Reading mutations in a minibinder for archaeal ribosomal protein L13

The target is archaeal 50S ribosomal protein L13: MIIDATDTILGRMASIVAKKALQGEEVTIINAEKAVISGTRESVFMKYKFKTDVGDQIRGPFMSRMADRLVRRVIRGMLPWHSSRGRAAFRKVNVFIGNPENVTGAEKLKEASIQTLKNPRYVSMEEISKHLGGAKVR

The starting binder is a 67-residue minibinder: DELDKKIDELVESMSEEEIQKYLEKKSIGRLILFNEFKDDQGIEAGKEVMRELVRMDMTDEPLELPQ

In silico complex, binder last:
Amino acid sequence: MIIDATDTILGRMASIVAKKALQGEEVTIINAEKAVISGTRESVFMKYKFKTDVGDQIRGPFMSRMADRLVRRVIRGMLPWHSSRGRAAFRKVNVFIGNPENVTGAEKLKEASIQTLKNPRYVSMEEISKHLGGAKVR
Amino acid sequence: DELDKKIDELVESMSEEEIQKYLEKKSIGRLILFNEFKDDQGIEAGKEVMRELVRMDMTDEPLELPQ
């Protein structure tokens, strides 16, 4: 299954993907940087500590690796990690920035679309990546 | 049913702040999911997410989103 994460609510998408992976389905997510977390910018940046403590750093190409890594980490949290089933499911999930393999037939998860929000406030993963990378670049 | 009542009692014994701290210690993804539902649909929707997360941990069954 191939999912286009553009304008897709991350937490809802992640739980749907985790369930499909537990059922044995291989899942590929493209445009991960265009997934969103609902909430105001201030709330999202304050509540979610995506980096570790002082002294830890984001290494390498900050924006590309960070958005796909962050999305994958969120999905891992939706899996029953105490069982080999959860760990095996995590290996079935592949997350990409953009569409580097030029895959076709990507689906949109309507139930996770920003169109479902009653309060349409959200921050994209690329905005989050820039916020984290900008802080480190200084 | 017995399991559901235990889960309900646990979640209803917690304030929103206690739930947020609990989920943050588990994973950032769980905290994000809880807040997505809470901020958009209110605290009761967030609590439903919390119940399903606890159920997954207790049973190793897939996480089910509230409707």
């Amino acid at each position: 299954m191939i999912i286009d994460a553009t304008d897709t609510i991350l937490g809802r998408m992640a739980s749907i993907v985790a369930k499909k992976a537990l059922q044995g389905e291989e899942v590929t997510i493209i445009n991960a940087e265009k997934a969103v977390i609902s909430g105001t910018r201030e709330s999202v940046f304050m509540k979610y500590k995506f980096k570790t403590d002082v002294g830890d750093q984001i290494r390498g190409p900050f924006m590309s690796r960070m958005a796909d890594r962050l999305v994958r980490r969120v999905i891992r949290g939706m899996l029953p990690w105490h069982s080999s089933r959860g760990r095996a499911a995590f290996r079935k999930v592949n997350v990409f920035i953009g569409n580097p393999e030029n895959v076709t037939g990507a689906e949109k998860l309507k139930e996770a679309s920003i169109q479902t929000l009653k309060n349409p406030r959200y921050v994209s993963m690329e905005e989050i990546s820039k916020h984290l990378g900008g802080a480190k670049v200084r | 049913d017995e399991l559901d009542k235990k889960i309900d009692e646990l979640v209803e014994s917690m304030s929103e702040e206690e739930i947020q701290k609990y989920l943050e210690k588990k994973s950032i993804g769980r905290l994000i999911l809880f807040n997505e539902f809470k901020d958009d649909q209110g605290i009761e929707a967030g609590k439903e997410v919390m119940r399903e997360l606890v159920r997954m941990d207790m049973t190793d069954e897939p996480l089910e989103l509230p409707q």

The site on the target combines nonpolar side chains (Ile37, Tyr48, Phe50, Met78, Pro80), positively charged ones (Arg12, Lys19, Lys47) and a loop running through Leu117, Lys118 and Asn119. The binder meets it with its third and fourth helices and its C-terminal loop. Every structure here is computed, and every effect comes from a model's assessment of the interface, not from measurement. Each design mutates the parent sequence, meaning the best binder so far, and is compared with it.

What does E36D+L53F+L63F do to the starting binder? Glu36, in helix 3, lies against target Ile9 and Gly11 and hydrogen-bonds to the backbone of Gly11 and Arg12. Leu53, in helix 4, has no consistent contact, and Leu63, in the loop, rests on target Met78.

Result: The design is predicted to bind more tightly and becomes the parent sequence. Asp36 forms a salt bridge with target Arg12 and a hydrogen bond with Ser38. Phe53 reaches target Met78, while Phe63 lies against Ser15. The charge pair and the aromatic cover for the methionine may both help, but their shares cannot be separated.

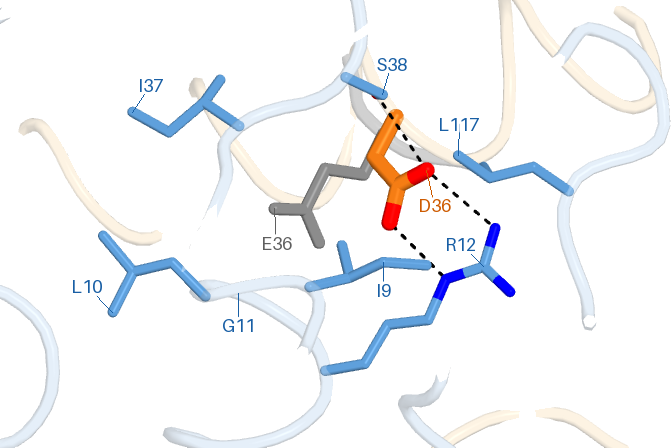
E36D near target Gly11, Arg12 and Ser38, with the old side chain gray, the new one orange and target residues blue. Each close-up shows one of several predicted models, with close polar atoms joined by dashes; the discussion ignores those that don't recur across predictions.

How does R30N+D40E+E64R fare? In helix 3, Arg30 hydrogen-bonds to the backbone of target Gly77. Asp40 pairs with target Arg12, rests on Leu117 and Lys118, and hydrogen-bonds to the backbone of Lys118 and Asn119. Glu64, in the loop, forms a salt bridge with target Lys19.

Result: The calculation strongly disfavors it. Asn30 keeps its backbone bond, and Glu40 holds the target loop but loses Arg12. Arg64 finds no stable partner. A positive charge near target Lys19 is a plausible liability, though any of the mutations could contribute.

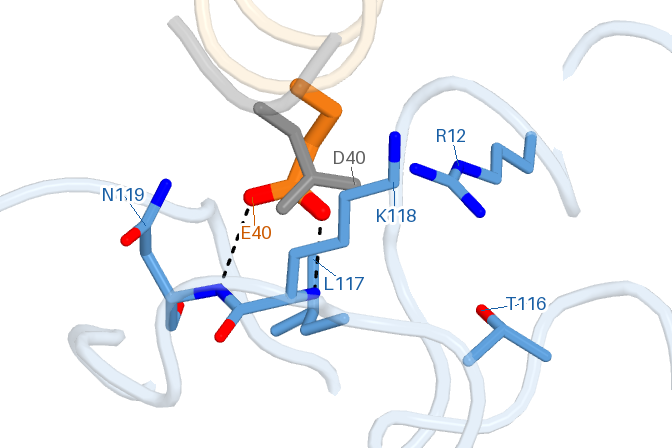
D40E beside target Arg12, Leu117, Lys118 and Asn119.

What follows from L31W+E64T+L65F? Leu31, in helix 3, sits on target Tyr48. In the loop, Glu64 pairs with target Lys19, and Leu65 touches Arg12 and Ile16.

Result: Predicted binding is much weaker. Trp31 spreads across target Lys47, Tyr48 and Lys51, but the hydrogen bond from binder Asn35 to Tyr48 disappears. Thr64 does not engage the target, and Phe65 keeps only Arg12. The bulky rings may disturb the fit around them, although no mutation is isolated.

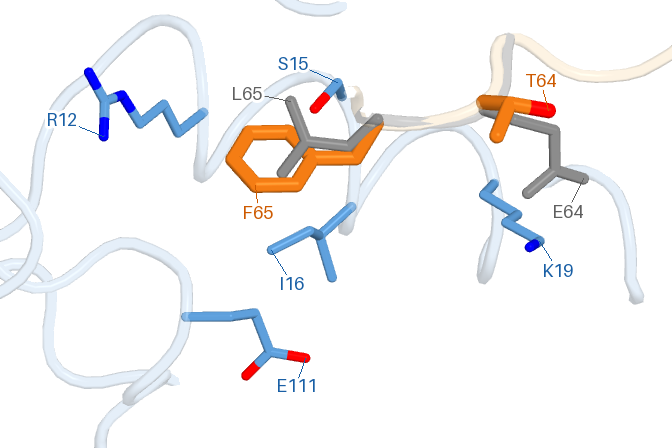
L65F and E64T with target Arg12, Ser15, Ile16 and Lys19.

What happens with G29N+D36M? Gly29, in helix 3, only grazes target Val74 and Met78, while Asp36 bonds to target Arg12 and Ser38.

Result: This design is predicted to bind far worse, and the model cannot place it reliably, so its contacts are unknown. Methionine cannot form the salt bridge, and asparagine may crowd a spot where glycine lets the helix approach closely. Both explanations are tentative.

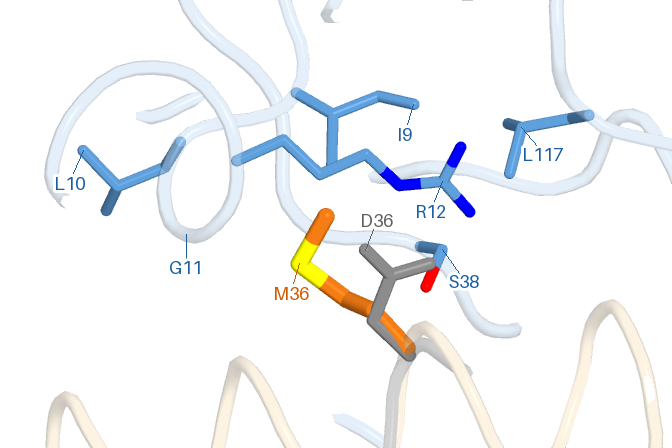
D36M, laid onto the parent's pose, near target Arg12 and Ser38.

How does D36E+F53V+D60Y compare? Asp36 engages target Arg12 and Ser38, Phe53 covers target Met78, and Asp60, in the loop, hydrogen-bonds through its backbone to target Arg85.

Result: It is predicted to weaken binding sharply. Glu36 returns to the backbone of target Gly11 and Arg12 without a salt bridge, and Val53 falls short of Met78. Tyr60 retains the backbone bond. The lost charge pair and lost packing are likely costs, but the tyrosine cannot be cleared.

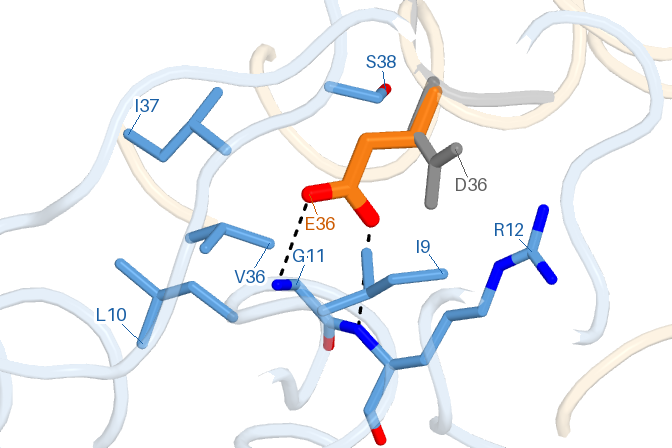
D36E among target Ile9, Gly11, Arg12 and Ser38.

What is the effect of M56V? Met56, in helix 4, lies against target Met78.

Result: The binder is predicted to bind more weakly. Val56 makes no lasting contact, which suggests that this position needs reach as well as nonpolar character. Valine is also less suited to a helix than methionine is.

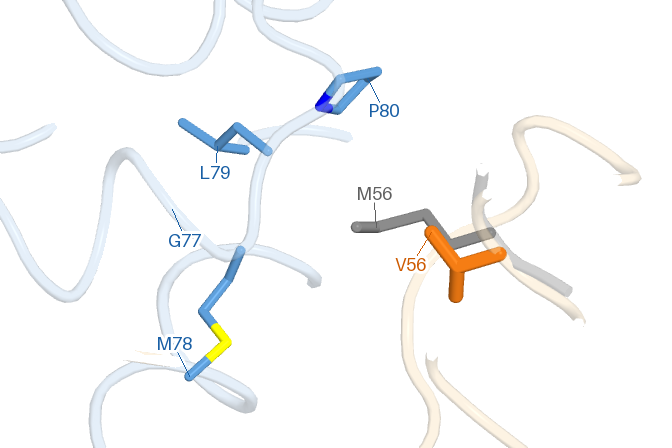
M56V beside target Met78, Leu79 and Pro80.

What does L33F change? Leu33, in helix 3, nestles against target Gly11, Arg12 and Met78.

Result: The mutation is heavily disfavored by the calculation. Phe33 keeps those neighbors and adds target Ser15. Elsewhere, however, binder Asp40 loses its bond to target Asn119, binder Gln41 leaves Lys118, and binder Pro62 leaves Lys19. The ring probably takes too much room and shifts the binder, so touching more of the target need not mean fitting it better.

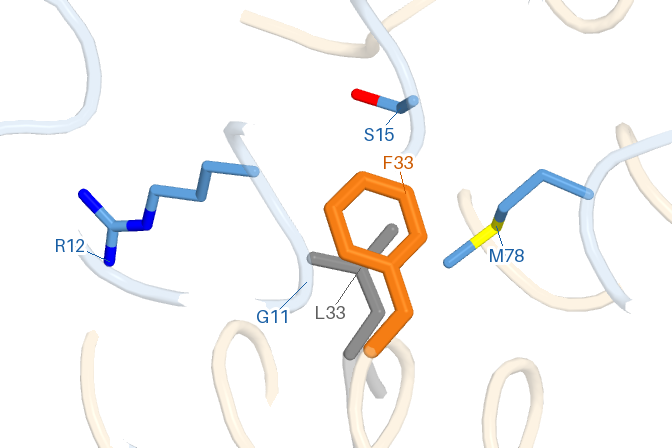
L33F against target Gly11, Arg12, Ser15 and Met78.

What comes of D36S+E64R? Asp36 pairs with target Arg12 and hydrogen-bonds to Ser38, and Glu64 pairs with target Lys19.

Result: The design is predicted to bind much more weakly. Ser36 preserves the bond to Ser38, but both salt bridges go, and binder Pro62 comes away from target Lys19 and Leu22. Removing two acids and adding a base probably suits this positively charged surface poorly.

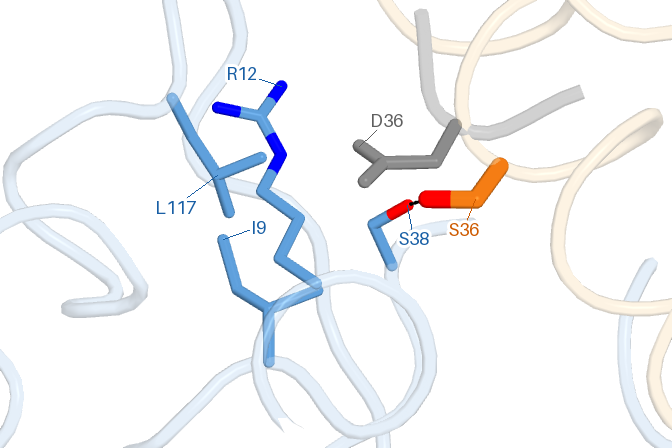
D36S near target Arg12 and Ser38.

How does D40E behave alone? Asp40 links target Arg12 with the loop from Leu117 to Asn119.

Result: It is predicted to strengthen binding, and the parent sequence now carries it. Glu40 stays on target Leu117 and Lys118 and bonds to the Lys118 backbone, while giving up Arg12 and Asn119. Binder Met56 gains target Pro80, and binder Asp36 loses Ser38. These contacts do not readily explain the gain. The outcome does suggest that R30N, E64R or both caused the earlier drop with R30N+D40E+E64R.

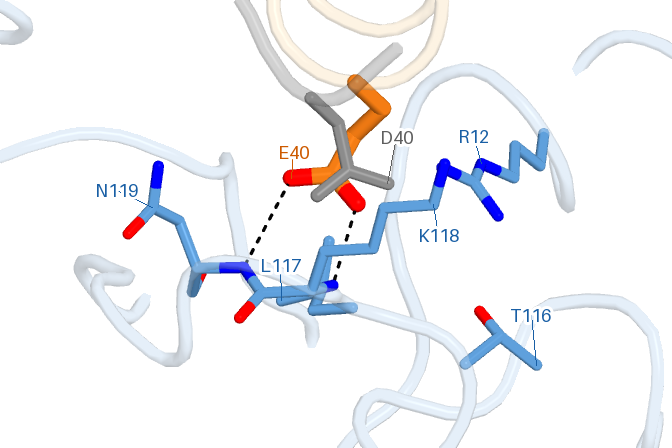
D40E with target Arg12, Leu117, Lys118 and Asn119.

What about F53Y? Phe53 presents its ring to target Met78.

Result: Binding is predicted to be far worse. Tyr53 still touches Met78, so the contacts offer no explanation. Its added hydroxyl may be crowded, or shielded from water without a hydrogen-bond partner.

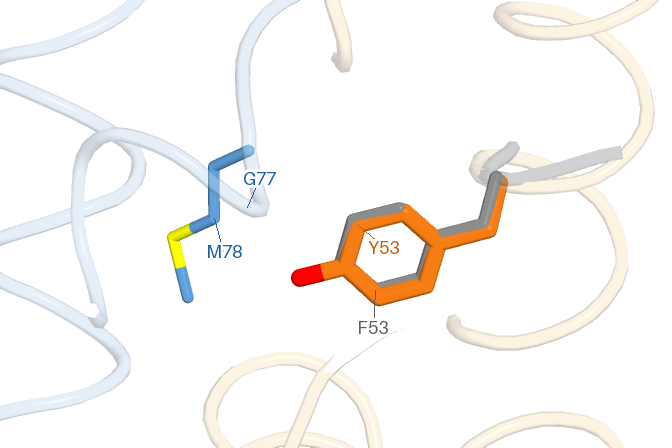
F53Y beside target Gly77 and Met78.

How does L65E affect the interface? In this parent sequence, Leu65 rests on target Ile16.

Result: The calculation disfavors it by a wide margin. Glu65 gains a salt bridge with target Arg12 and a hydrogen bond with Ser15, but leaves Ile16. Binder Asp36 loses its own bridge to Arg12, and binder Asp60 its bond to target Arg85. The new acid appears to compete for an arginine that already has a partner, while sacrificing nonpolar packing.

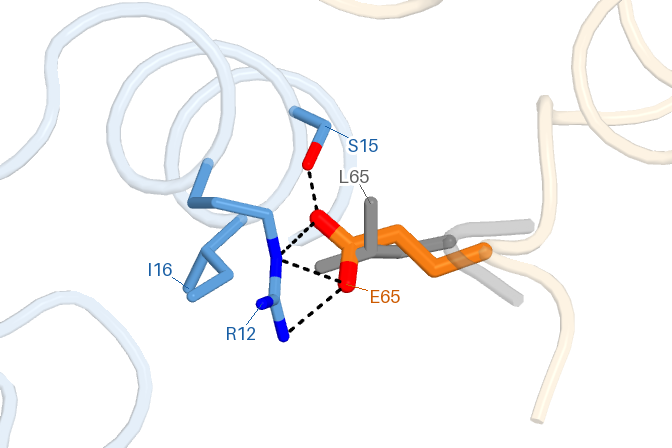
L65E with target Arg12, Ser15 and Ile16.

What does L31V do? Leu31 lies against the ring of target Tyr48.

Result: Predicted binding is essentially unchanged, and the parent sequence keeps leucine. Val31 still reaches Tyr48, so a smaller nonpolar side chain seems sufficient here.

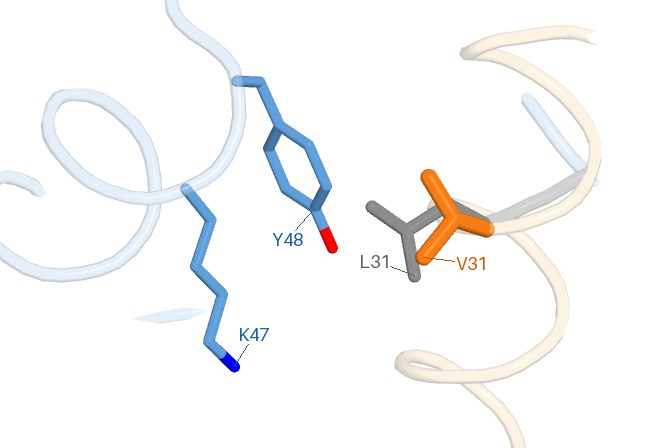
L31V next to target Lys47 and Tyr48.

What is the outcome of E24Q+G29M? Glu24, in helix 2, is at the fringe of target Lys47 and Lys49. Gly29 brushes target Val74 and Met78.

Result: The design is predicted to bind far more weakly. Gln24 has no regular contact, while Met29 presses on Val74. As with asparagine, a side chain at position 29 may hold the helix away from the target. Neither replacement is tested alone, however, and losing an acid near two lysines could also matter.

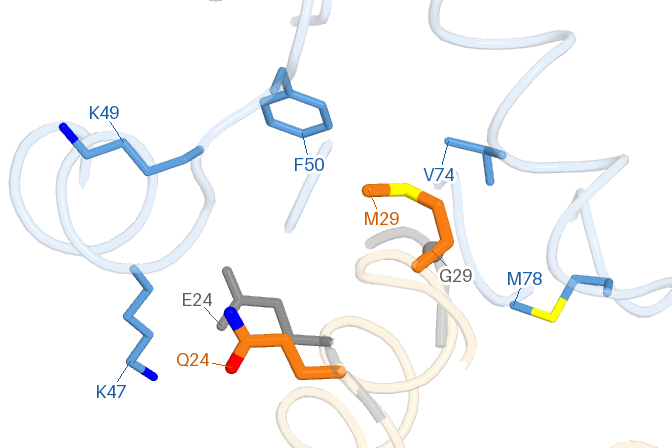
G29M and E24Q with target Lys47, Lys49, Val74 and Met78.

How does E64S fare? Glu64 lies along target Lys19 and forms a salt bridge with it.

Result: The calculation finds little difference, so Glu64 stays. Ser64 hydrogen-bonds to Lys19, which apparently serves about as well as the charge pair. Arginine and threonine both lose this contact in designs with other mutations, so a polar link may matter even though a negative charge is dispensable.

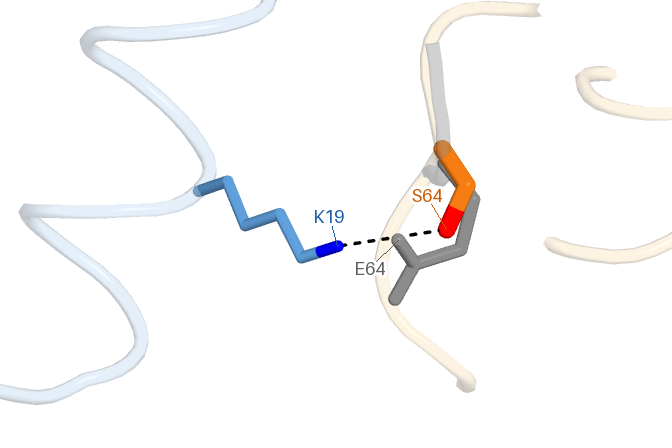
E64S facing target Lys19.

What happens with D36T+D60N? Asp36 holds its salt bridge to target Arg12, and the backbone of Asp60 bonds to target Arg85.

Result: The pair is predicted to weaken binding greatly. Asn60 keeps the backbone bond, but Thr36 only skims target Ile9, Gly11 and Arg12. Binder Leu33 also loses Arg12, and binder Glu40 its bond to target Lys118. Every design that replaces Asp36 is strongly disfavored, which points to that position, although each also carries another mutation.

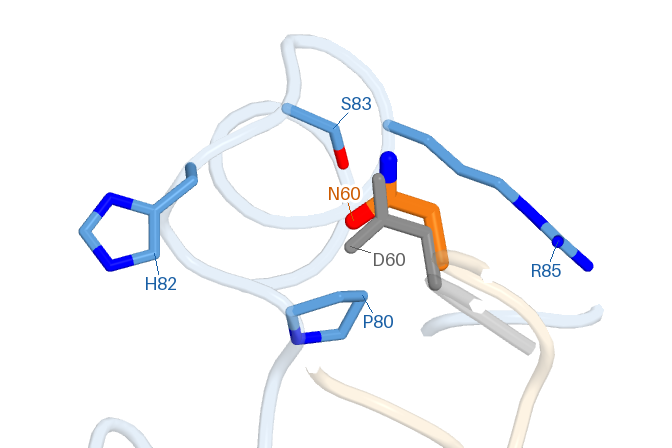
D60N near target Pro80, His82, Ser83 and Arg85.

What does E52R+D60G bring? Glu52, in helix 4, has no persistent contact with the target, and Asp60 makes its backbone bond to target Arg85.

Result: This design is predicted to bind better and becomes the parent sequence. Arg52 also stays clear of the target. Gly60 gives up the Arg85 bond and only just meets target Pro80, while binder Pro62 settles against target Lys19. Glycine may let the loop sit more comfortably, but an indirect effect of Arg52 is also possible.

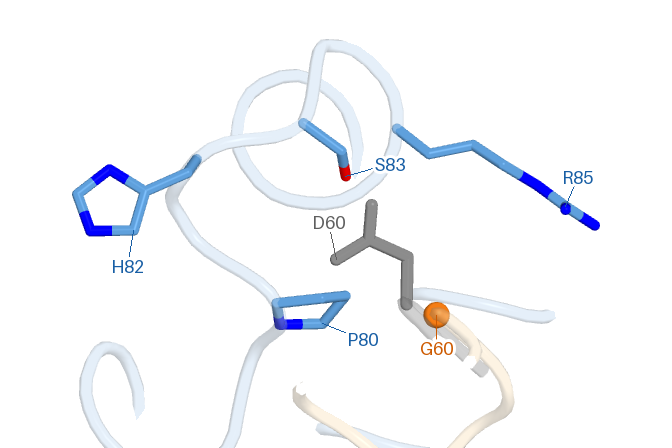
D60G near target Pro80, His82, Ser83 and Arg85.

The best design overall carries E36D+D40E+E52R+L53F+D60G+L63F. It has a confidently modelled interface and is predicted to bind far more tightly than the starting binder: DELDKKIDELVESMSEEEIQKYLEKKSIGRLILFNDFKDEQGIEAGKEVMRRFVRMDMTGEPFELPQ

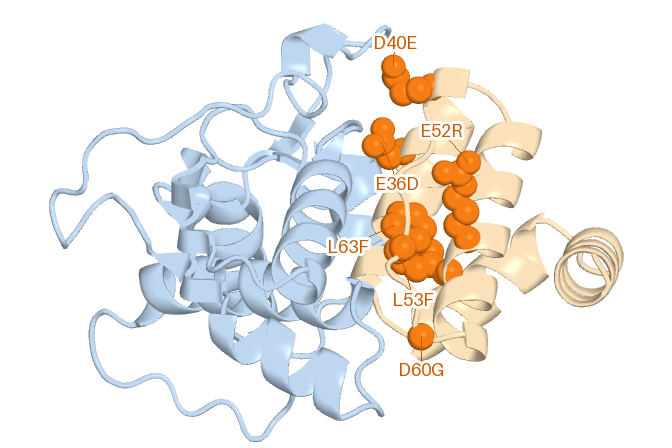
The final complex, with the target pale blue, the binder pale orange and side chains that differ from the start as orange spheres.

For this target, the predictions favor a closely fitted nonpolar core with carefully placed acids. Binder Ile28, Leu31 and Ile32 cover target Tyr48, with valine tolerated at 31, while binder Asn35 and Arg30 hydrogen-bond to target Tyr48 and Gly77. Around target Met78, the favored binder residues are leucine at 33, phenylalanine at 53 and a long nonpolar side chain such as methionine at 56. Aspartate at 36 appears the best partner for target Arg12, and glutamate at 40 suits the Lys118 loop. In the binder's own loop, the predictions favor glutamate or serine at 64 for target Lys19 and leucine at 65 for Ile16, with Gly60 and Phe63 supported only in combination with other mutations.

The calculation disfavors a ring at binder position 33, a hydroxyl on the ring at 53, a short branched side chain at 56, and an acid at 65. Less certainly, it argues against replacing Gly29 or Asp36, or placing arginine at 64.